The target is an archease domain-containing protein.

Target sequence: MSYWTLETKADIGICAFSDTLPNLFRELTIGMMSLLMPPEQARKLNQIPRNTAQWNSEINNSLSDYESLLLVWLEEVLYKLEVEGKFLVDSQFMIQPNGTTLTCQAQVSYVDGDLVSRDLEIKAVTSHELLIKNLRSDEVFISPDTAIPEMCGPAWIGNVIFDI

Starting minibinder: LPRPVAAQGSGFVLRLARDRRGETWLMLTRHFAFSKAIRLPRPYTELTFDDAWDAVRAAGVLDDEDLRALEPVLRRFMAKLDAARRRQ

Computed backbone of the complex, before any changes:
């Protein structure tokens, strides 16, 4: 379970690796939130009182389009922050089909966003280079970012780019 | 490469990885801070706690407080690695 910040001249993103799809969603979500604040604020997050909730997202017309589900989920997380003032600091996921929908049920921990100093705004989660893949043991992931070593499976790999 | 060898705690996530050349890596994430890929000196079949600990310290990304917080997580990671090696 790991994530890496992807940087381009126009955009910023997160690349993450995990043993399971729910844990991949966790790393991508925490990775996105980590982009919003300076390191000194991050070191102080444990001093802010936490609240818990269940946040849900879903998509229709596919039981396996995890990329679309991730996009909808990350946009919901941004909505919770910008509209409801809830800054997510941790989450655990159940991702499962339900009839004709694919659902993402998250047990989240969040803090009051007014207590978190932020130095970056994410305007949108993009579909550009959006990827969720379950690498098999004979597959290799090669990132364009040379700071990320080439990785053999088995692993879940996720990549997402943000408009800032 | 044993599957799945990972551990977490205190805002750290550790994962074992292997590159195309067969080199063994420790993927270290500190949530809300950084991620670092740390090359390990031995294959997973021979890796000791001290090998991993020394490699993490040498990477220079953690201060003393963070190293103290990481230590129990790294010990859990090594225990899982040991268990995975015995199953193979």
């Amino acid at each position: 379970m790991s994530y890496w910040t992807l940087e381009t001249k126009a955009d910023i993103g997160i690349c993450a690796f995990s043993d399971t799809l729910p844990n991949l969603f966790r790393e991508l979500t925490i990775g996105m939130m980590s982009l919003l604040m300076p390191p000194e604020q991050a070191r102080k997050l444990n001093q802010i009182p936490r609240n818990t909730a269940q946040w849900n997202s879903e998509i229709n017309n596919s039981l396996s389009d995890y990329e679309s589900l991730l996009l909808v989920w990350l946009e919901e997380v941004l909505y919770k922050l910008e509209v409801e003032g809830k800054f997510l600091v941790d989450s655990q996921f159940m991702i499962q089909p339900n009839g004709t929908t694919l659902t993402c049920q998250a047990q989240v921990s969040y803090v009051d966003g007014d207590l978190v100093s932020r130095d970056l705004e994410i305007k949108a989660v993009t579909s550009h280079e959006l990827l969720i893949k379950n690498l098999r043991s004979d597959e290799v992931f090669i990132s364009p970012d040379t700071a990320i070593p080439e990785m053999c499976g088995p692993a879940w790999i996720g990549n997402v780019i943000f408009d800032i | 490469l044993p599957r799945p060898v990972a551990a977490q705690g205190s805002g750290f996530v550790l994962r074992l990885a292997r590159d195309r050349r067969g080199e063994t890596w420790l993927m270290l994430t500190r949530h809300f801070a950084f991620s670092k890929a740390i090359r390990l000196p031995r294959p997973y079949t021979e890796l000791t706690f001290d090998d991993a600990w020394d490699a993490v310290r040498a990477a220079g990304v953690l201060d003393d407080e963070d190293l103290r917080a990481l230590e129990p997580v790294l010990r859990r990671f090594m225990a899982k690695l040991d268990a995975a090696r015995r199953r193979q």

All structures and binding outcomes described here are computed, and none has been measured.

## Variant 1: D19E and R20M

The binder's D19, on strand 2, only grazes target E150 and C152, while its loop neighbour R20 forms a salt bridge with E150. With D19E and R20M together, predicted affinity goes down.

The variant has no reliable modelled pose, so there are no new contacts to read. Methionine cannot replace arginine's charge, which makes the salt bridge a likely suspect, but the two substitutions aren't separated. The starting design remains the incumbent.

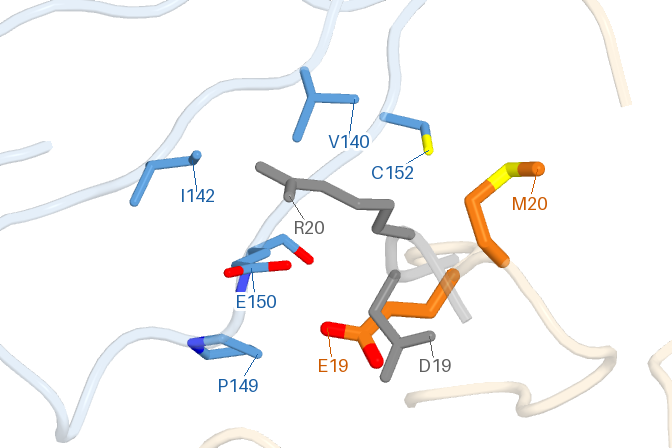
D19E and R20M laid onto the earlier pose, with old side chains gray, new ones orange, and target V140, I142, P149, E150 and C152 blue. These views use one predicted model apiece and draw its polar contacts as dashes; a bond that most other predictions lack is treated as absent in the text.

## Variant 2: R3E and D19T

Binder R3 sits in the N-terminal loop, just brushing target P154, and binder D19 lies at the edge of target E150 and C152. Under R3E and D19T, predicted binding is greatly improved.

E3 stays peripheral, but T19 packs against target E150. Binder R18 also gains a hydrogen bond to the backbone of target G153, and R20 reaches target V140. Removing a negative charge beside E150 plausibly helps this stretch settle, though neither substitution can take the credit alone. Both are carried forward.

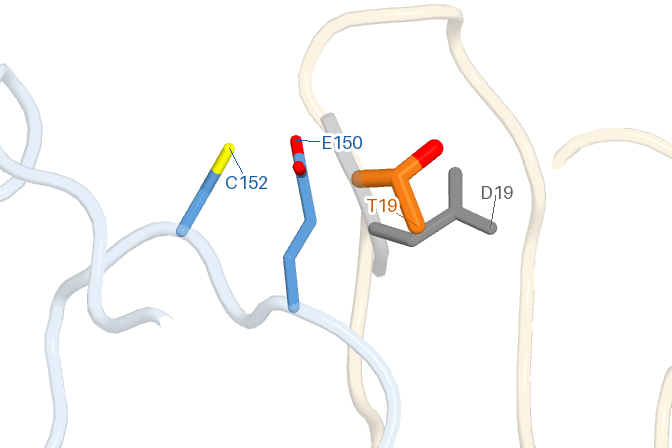
D19T beside target E150 and C152.

## Variant 3: E3F

The binder's new E3 makes only glancing contact with target P154. Following E3F, the complex is predicted to be more stable.

F3 hardly touches P154 either, so local contacts don't explain the gain. Farther away, binder F32 picks up target A42 and F87, and binder D63 forms a salt bridge with target R43, so the effect may be indirect. F3 joins the incumbent.

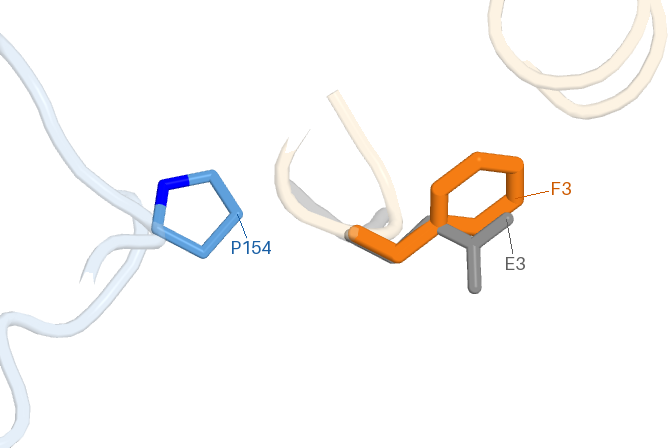
E3F near target P154.

## Variant 4: R20K

Binder R20 packs against target V140 and E150, holding the latter through both a salt bridge and a backbone hydrogen bond. With the incumbent as the baseline, R20K sharply lowers predicted affinity.

K20 keeps the backbone hydrogen bond and lies against target V140 and C152, but the salt bridge and packing with E150 are gone. Positive charge alone seems insufficient: arginine's longer reach and flat guanidinium group probably meet the carboxylate in a way lysine cannot. R20 stays.

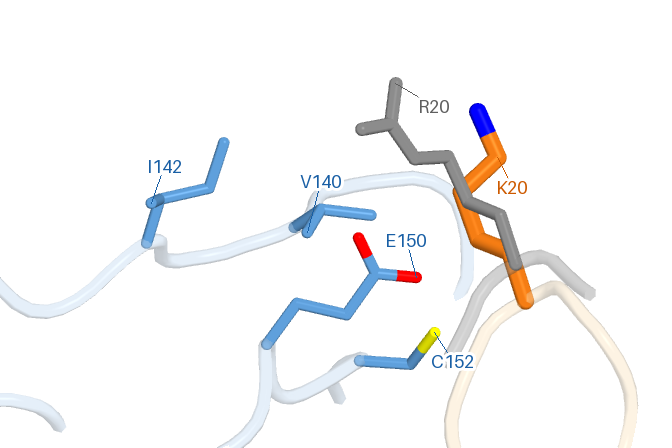
R20K among target V140, I142, E150 and C152.

## Variant 5: A37W

A37, on the binder's strand 4, rests against target P149. With A37W, binding is expected to fall far below that of the incumbent.

No trustworthy pose emerges for this variant. The simplest inference is that an indole ring is too bulky for a place that held only a methyl group. Alanine is retained.

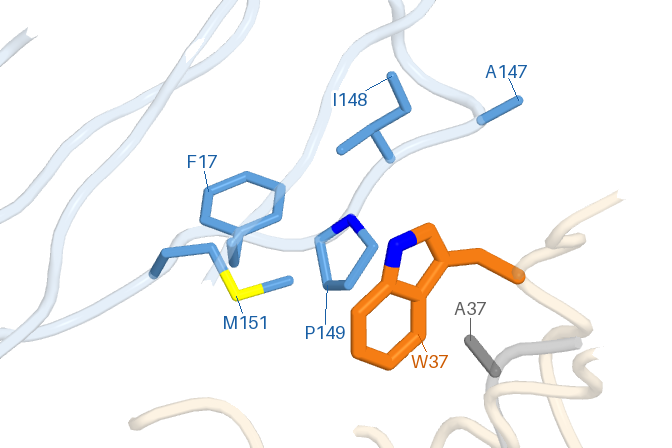
A37W with target F17, A147, I148, P149 and M151.

## Variant 6: P4V and K80M

The binder's loop residue P4 packs against target D19 and P154, while K80 on helix 2 only skims that same aspartate. P4V with K80M is predicted to leave the binder much less able to bind.

The complex cannot be placed with confidence. Losing proline's rigidity could loosen the loop, and losing lysine could remove a weak attraction to target D19, but the pair doesn't tell us which matters. Neither is kept.

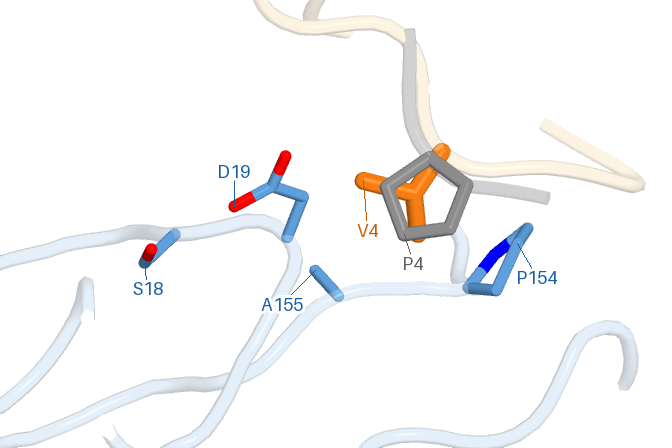
P4V laid onto the earlier pose, near target S18, D19, P154 and A155.

## Variant 7: R15F

R15, on the binder's strand 2, leans on target F17. For R15F, the affinity prediction goes up.

F15 keeps that contact and adds target S18 and M151. An aromatic ring probably suits the nonpolar surface of F17 and M151 better than a charged group that prefers water. Binder F3 also closes on target P154, and V13 on target E27, although F32 loses some packing and D63 its salt bridge. R15F is carried forward.

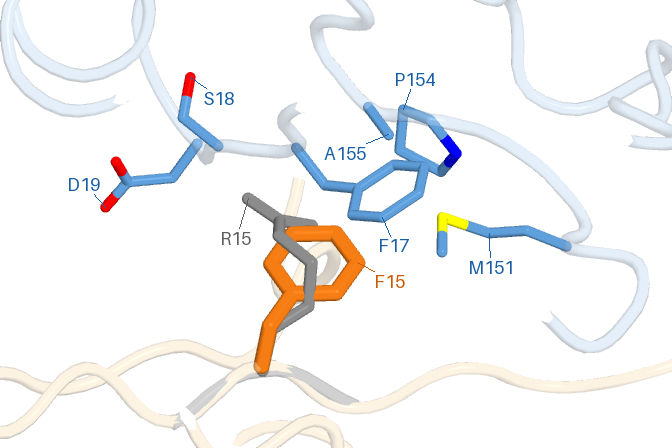
R15F against target F17, S18, D19, M151, P154 and A155.

## Variant 8: R18P

Binder R18, on strand 2, makes a backbone-to-backbone hydrogen bond with target C152 and also bonds to the backbone of target G153. Under R18P, modelled binding is impaired.

The C152 bond survives, but the G153 bond is lost. Proline has no hydrogen bond donor and fits poorly in most strands, and either could account for the decline. The incumbent keeps R18.

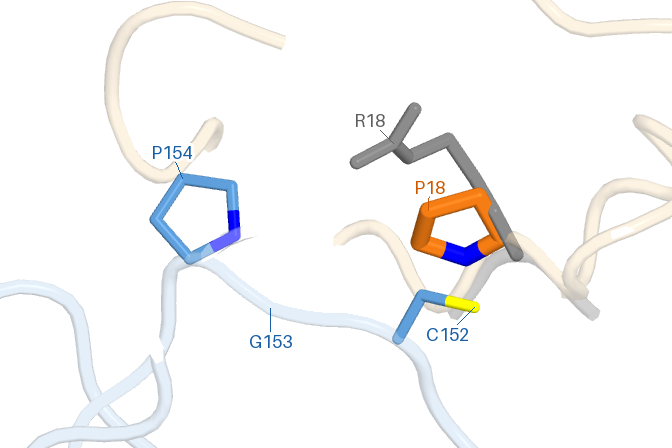
R18P alongside target C152, G153 and P154.

## Variant 9: A37N

In the current incumbent, binder A37 is only lightly in touch with target A147 and P149. Following A37N, the complex is predicted to be about equally stable.

N37 is just as loosely engaged, and contacts gained elsewhere come with others lost. This position apparently has room for a modest polar side chain, unlike tryptophan, but offers it no partner. The substitution isn't adopted.

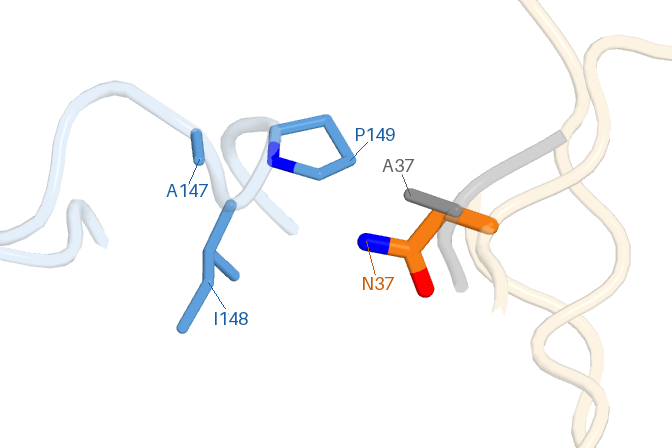
A37N near target A147, I148 and P149.

## Variant 10: F32M and A37L

Binder F32 reaches from a loop into a largely hydrophobic patch formed by target I30, M33, S34, M37, L45 and V89. Binder A37 grazes target A147 and P149. Relative to the incumbent, F32M with A37L greatly lowers computed affinity.

M32 no longer reaches S34 or V89, L37 packs against P149, and binder Q8 and H31 lose their respective hydrogen bonds to target R26 and E27. A flexible methionine probably fills the patch less well than a broad ring. However, tryptophan has already suggested a size limit at position 37, so leucine may share the blame. Both are dropped.

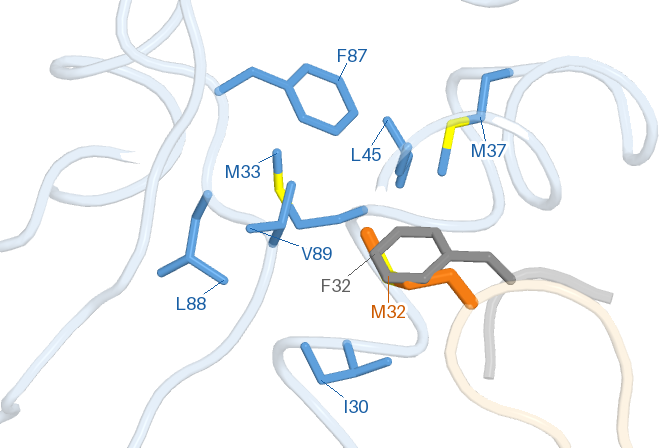
F32M among target I30, M33, M37, L45, F87 and V89.

## Variant 11: M27H

M27, on the binder's strand 3, lies against target P149. M27H is expected to leave the binder about as able to bind as before.

H27 contacts target F17 instead. Trading one packing partner for another seems to come out even, suggesting that methionine isn't specifically required here. With no clear gain, M27 stays.

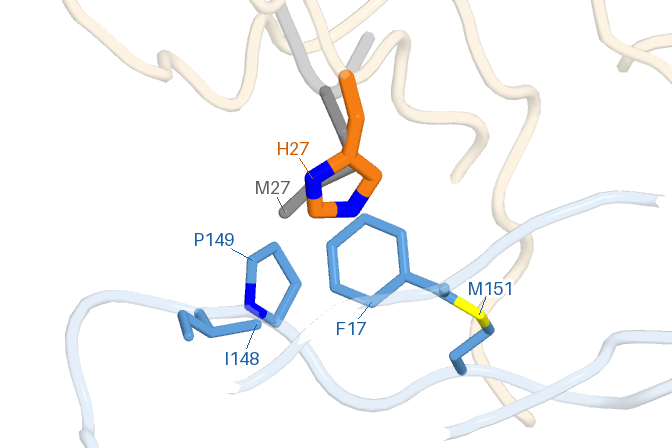
M27H with target F17, I148, P149 and M151.

## Variant 12: H31R

The binder's loop residue H31 hydrogen-bonds to target E27 and packs against both E27 and I30. For H31R, predicted affinity is essentially flat.

R31 forms a salt bridge with E27 and still touches I30, but it also brings its positive charge close to target R26. Attraction and repulsion may roughly cancel, a common difficulty where opposite charges sit side by side on a target. H31 is retained.

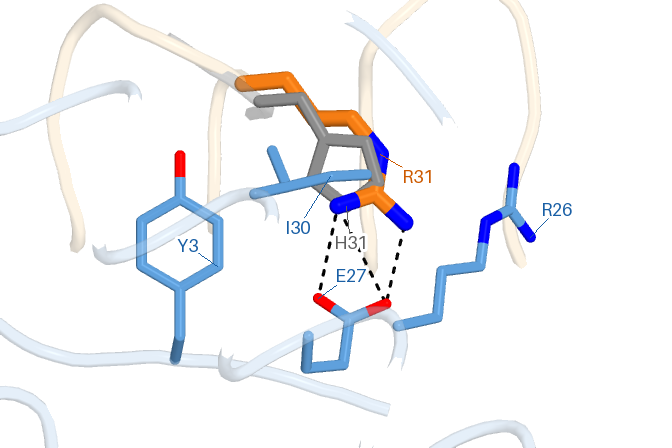
H31R near target Y3, R26, E27 and I30.

## Variant 13: Q8L

Q8, on the binder's strand 1, forms a hydrogen bond with target R26. Under Q8L, predicted binding is preserved.

Leucine cannot make that bond and settles against target M1. Either the new packing compensates, or the hydrogen bond is worth little in competition with water. The incumbent is unchanged.

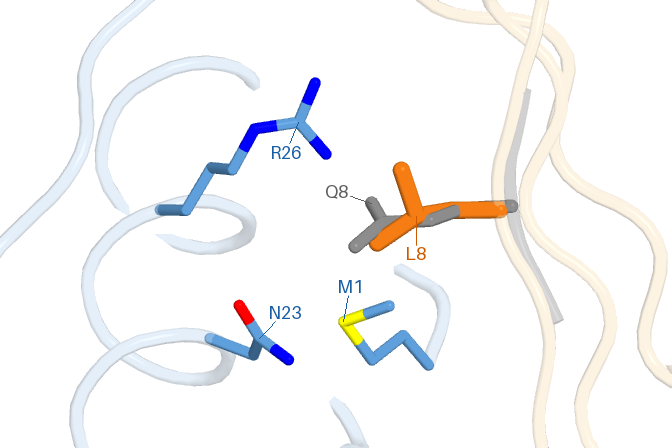
Q8L with target M1, N23 and R26.

## Variant 14: V13S

V13, on the binder's strand 2, presses against target E27. Following V13S, the modelled complex is more stable.

S13 hydrogen-bonds to E27, while binder H31 lets go of that glutamate. A small hydroxyl is likely a better neighbour for a carboxylate than valine's methyl groups. Packing also extends elsewhere, with binder Q8 against target R26, F15 against target A155 and F32 against target A42. This variant becomes the incumbent.

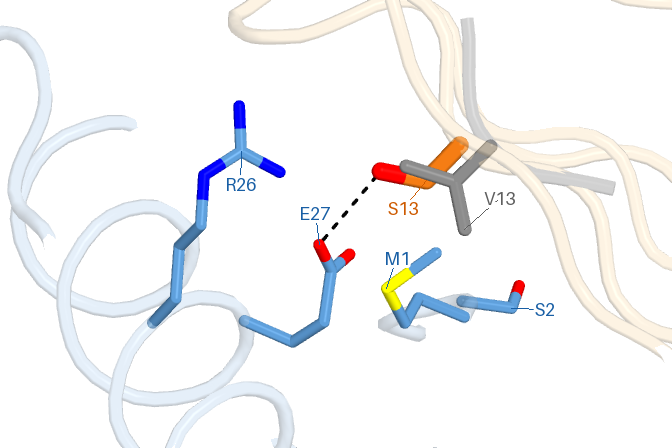
V13S near target M1, S2, R26 and E27.

## Variant 15: A17Q and S35E

Binder A17, on strand 2, sits against target M151, whereas S35 on strand 4 has no consistent contact with the target. With A17Q and S35E, binding is expected to decrease relative to the incumbent.

Q17 keeps M151, adds target E150 and hydrogen-bonds to the backbone of target P149, while E35 remains unengaged. These contacts don't explain the loss. Crowding at position 17 or the added charge at 35 could be responsible, and neither substitution is kept.

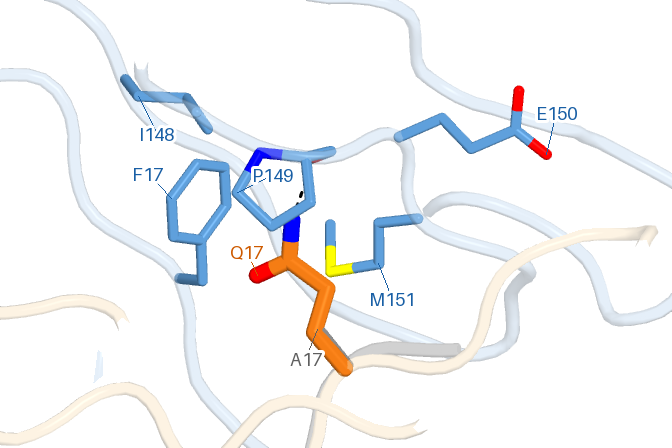
A17Q among target F17, I148, P149, E150 and M151.

## Variant 16: T19I

Binder T19 packs against target E150 from strand 2. Compared with the incumbent, T19I lowers predicted affinity.

I19 touches both target P149 and E150, but binder W25 and M27 lose their hold on P149, and R20 loses its backbone hydrogen bond to E150. The larger side chain seems to gain its contact at the expense of its neighbours. T19 stays.

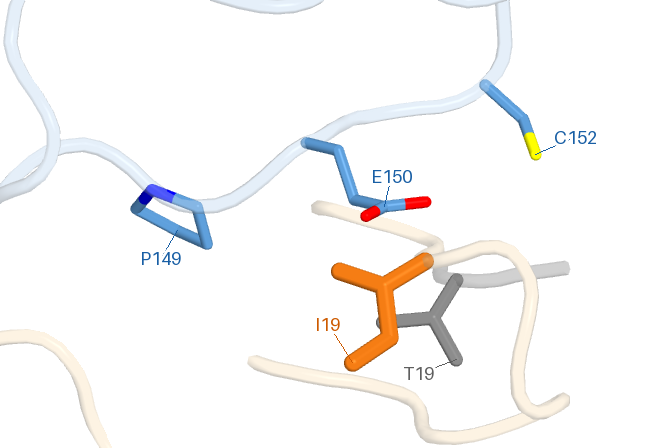
T19I beside target P149, E150 and C152.

## Variant 17: P4A

Binder P4 rests on target D19 and P154. P4A is predicted to leave the binder roughly as able to bind the target.

A4 keeps only the D19 contact, so neither the proline ring nor its packing with P154 appears essential. That weakens the rigidity explanation for P4V with K80M and points toward valine's branched shape or the change at position 80. P4 is retained.

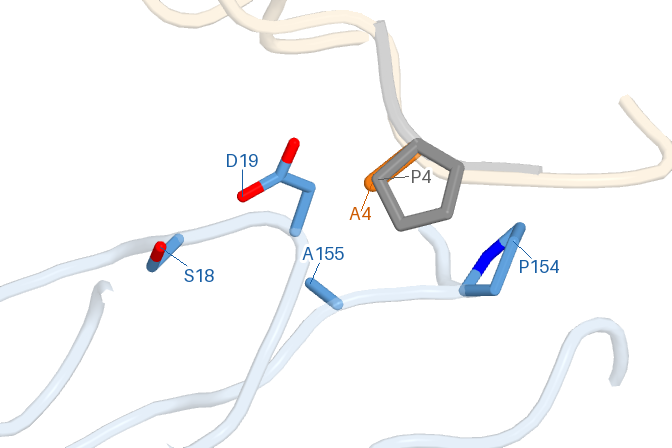
P4A near target S18, D19, P154 and A155.

## Variant 18: F3Q

In the incumbent, binder F3 only brushes target P154. With F3Q, the affinity prediction stays level.

Q3 is equally peripheral. Since glutamine serves about as well as phenylalanine, the earlier E3F gain may owe more to removing a negative charge than to adding a ring, although the two backgrounds differ. F3 stays.

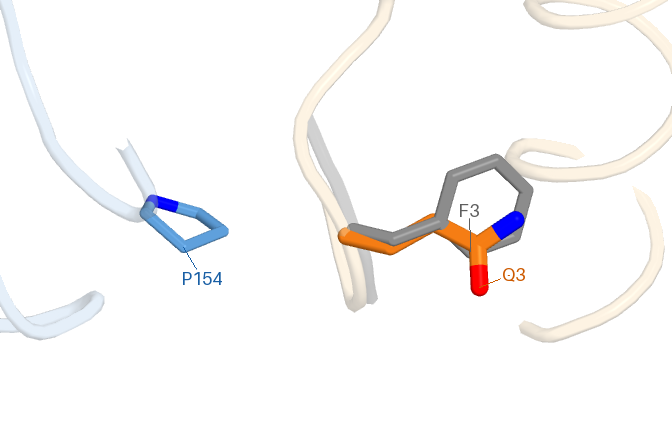
F3Q near target P154.

## The overall best and what the predictions favor

The best design is variant 14, which carries R3F, V13S, R15F and D19T relative to the start. It is predicted to bind far better than the starting design, and its interface is modelled with confidence.

Final sequence: LPFPVAAQGSGFSLFLARTRRGETWLMLTRHFAFSKAIRLPRPYTELTFDDAWDAVRAAGVLDDEDLRALEPVLRRFMAKLDAARRRQ

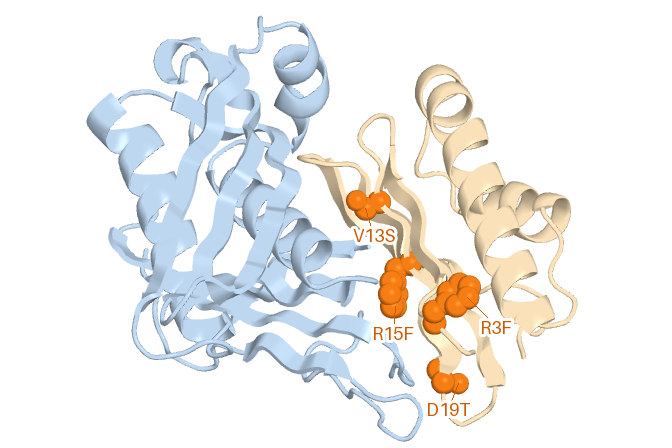
The final complex, with the target pale blue, the binder pale orange and side chains that differ from the start shown as orange spheres.

The predictions favor a binder whose strand 2 and following loop fit closely along target P149 to G153. Arginine at binder position 18 bonds to the target backbone, a compact, neutral threonine at 19 lies against E150, and arginine at 20 supplies the salt bridge to that glutamate. Earlier on the strand, the preferences are an aromatic ring at 15 for target F17 and M151, and a small hydrogen bond donor at 13 for target E27.

The other apparent anchor is binder F32, in the hydrophobic patch around target I30, M33, M37 and V89, though it is never changed alone. Binder W25 and M27 cover target P149, and the binder's acidic D63, E65 and D66 pair with target R43.

Binder positions 3, 4, 8, 27 and 31 each accept an alternative with little predicted change. The predictions argue against proline at 18, isoleucine at 19, even the conservative lysine at 20, and great bulk at 37. Alanine at 17 is the safer choice, on evidence from a paired substitution only. A new contact is best avoided when it displaces the neighbours already holding target P149 and E150.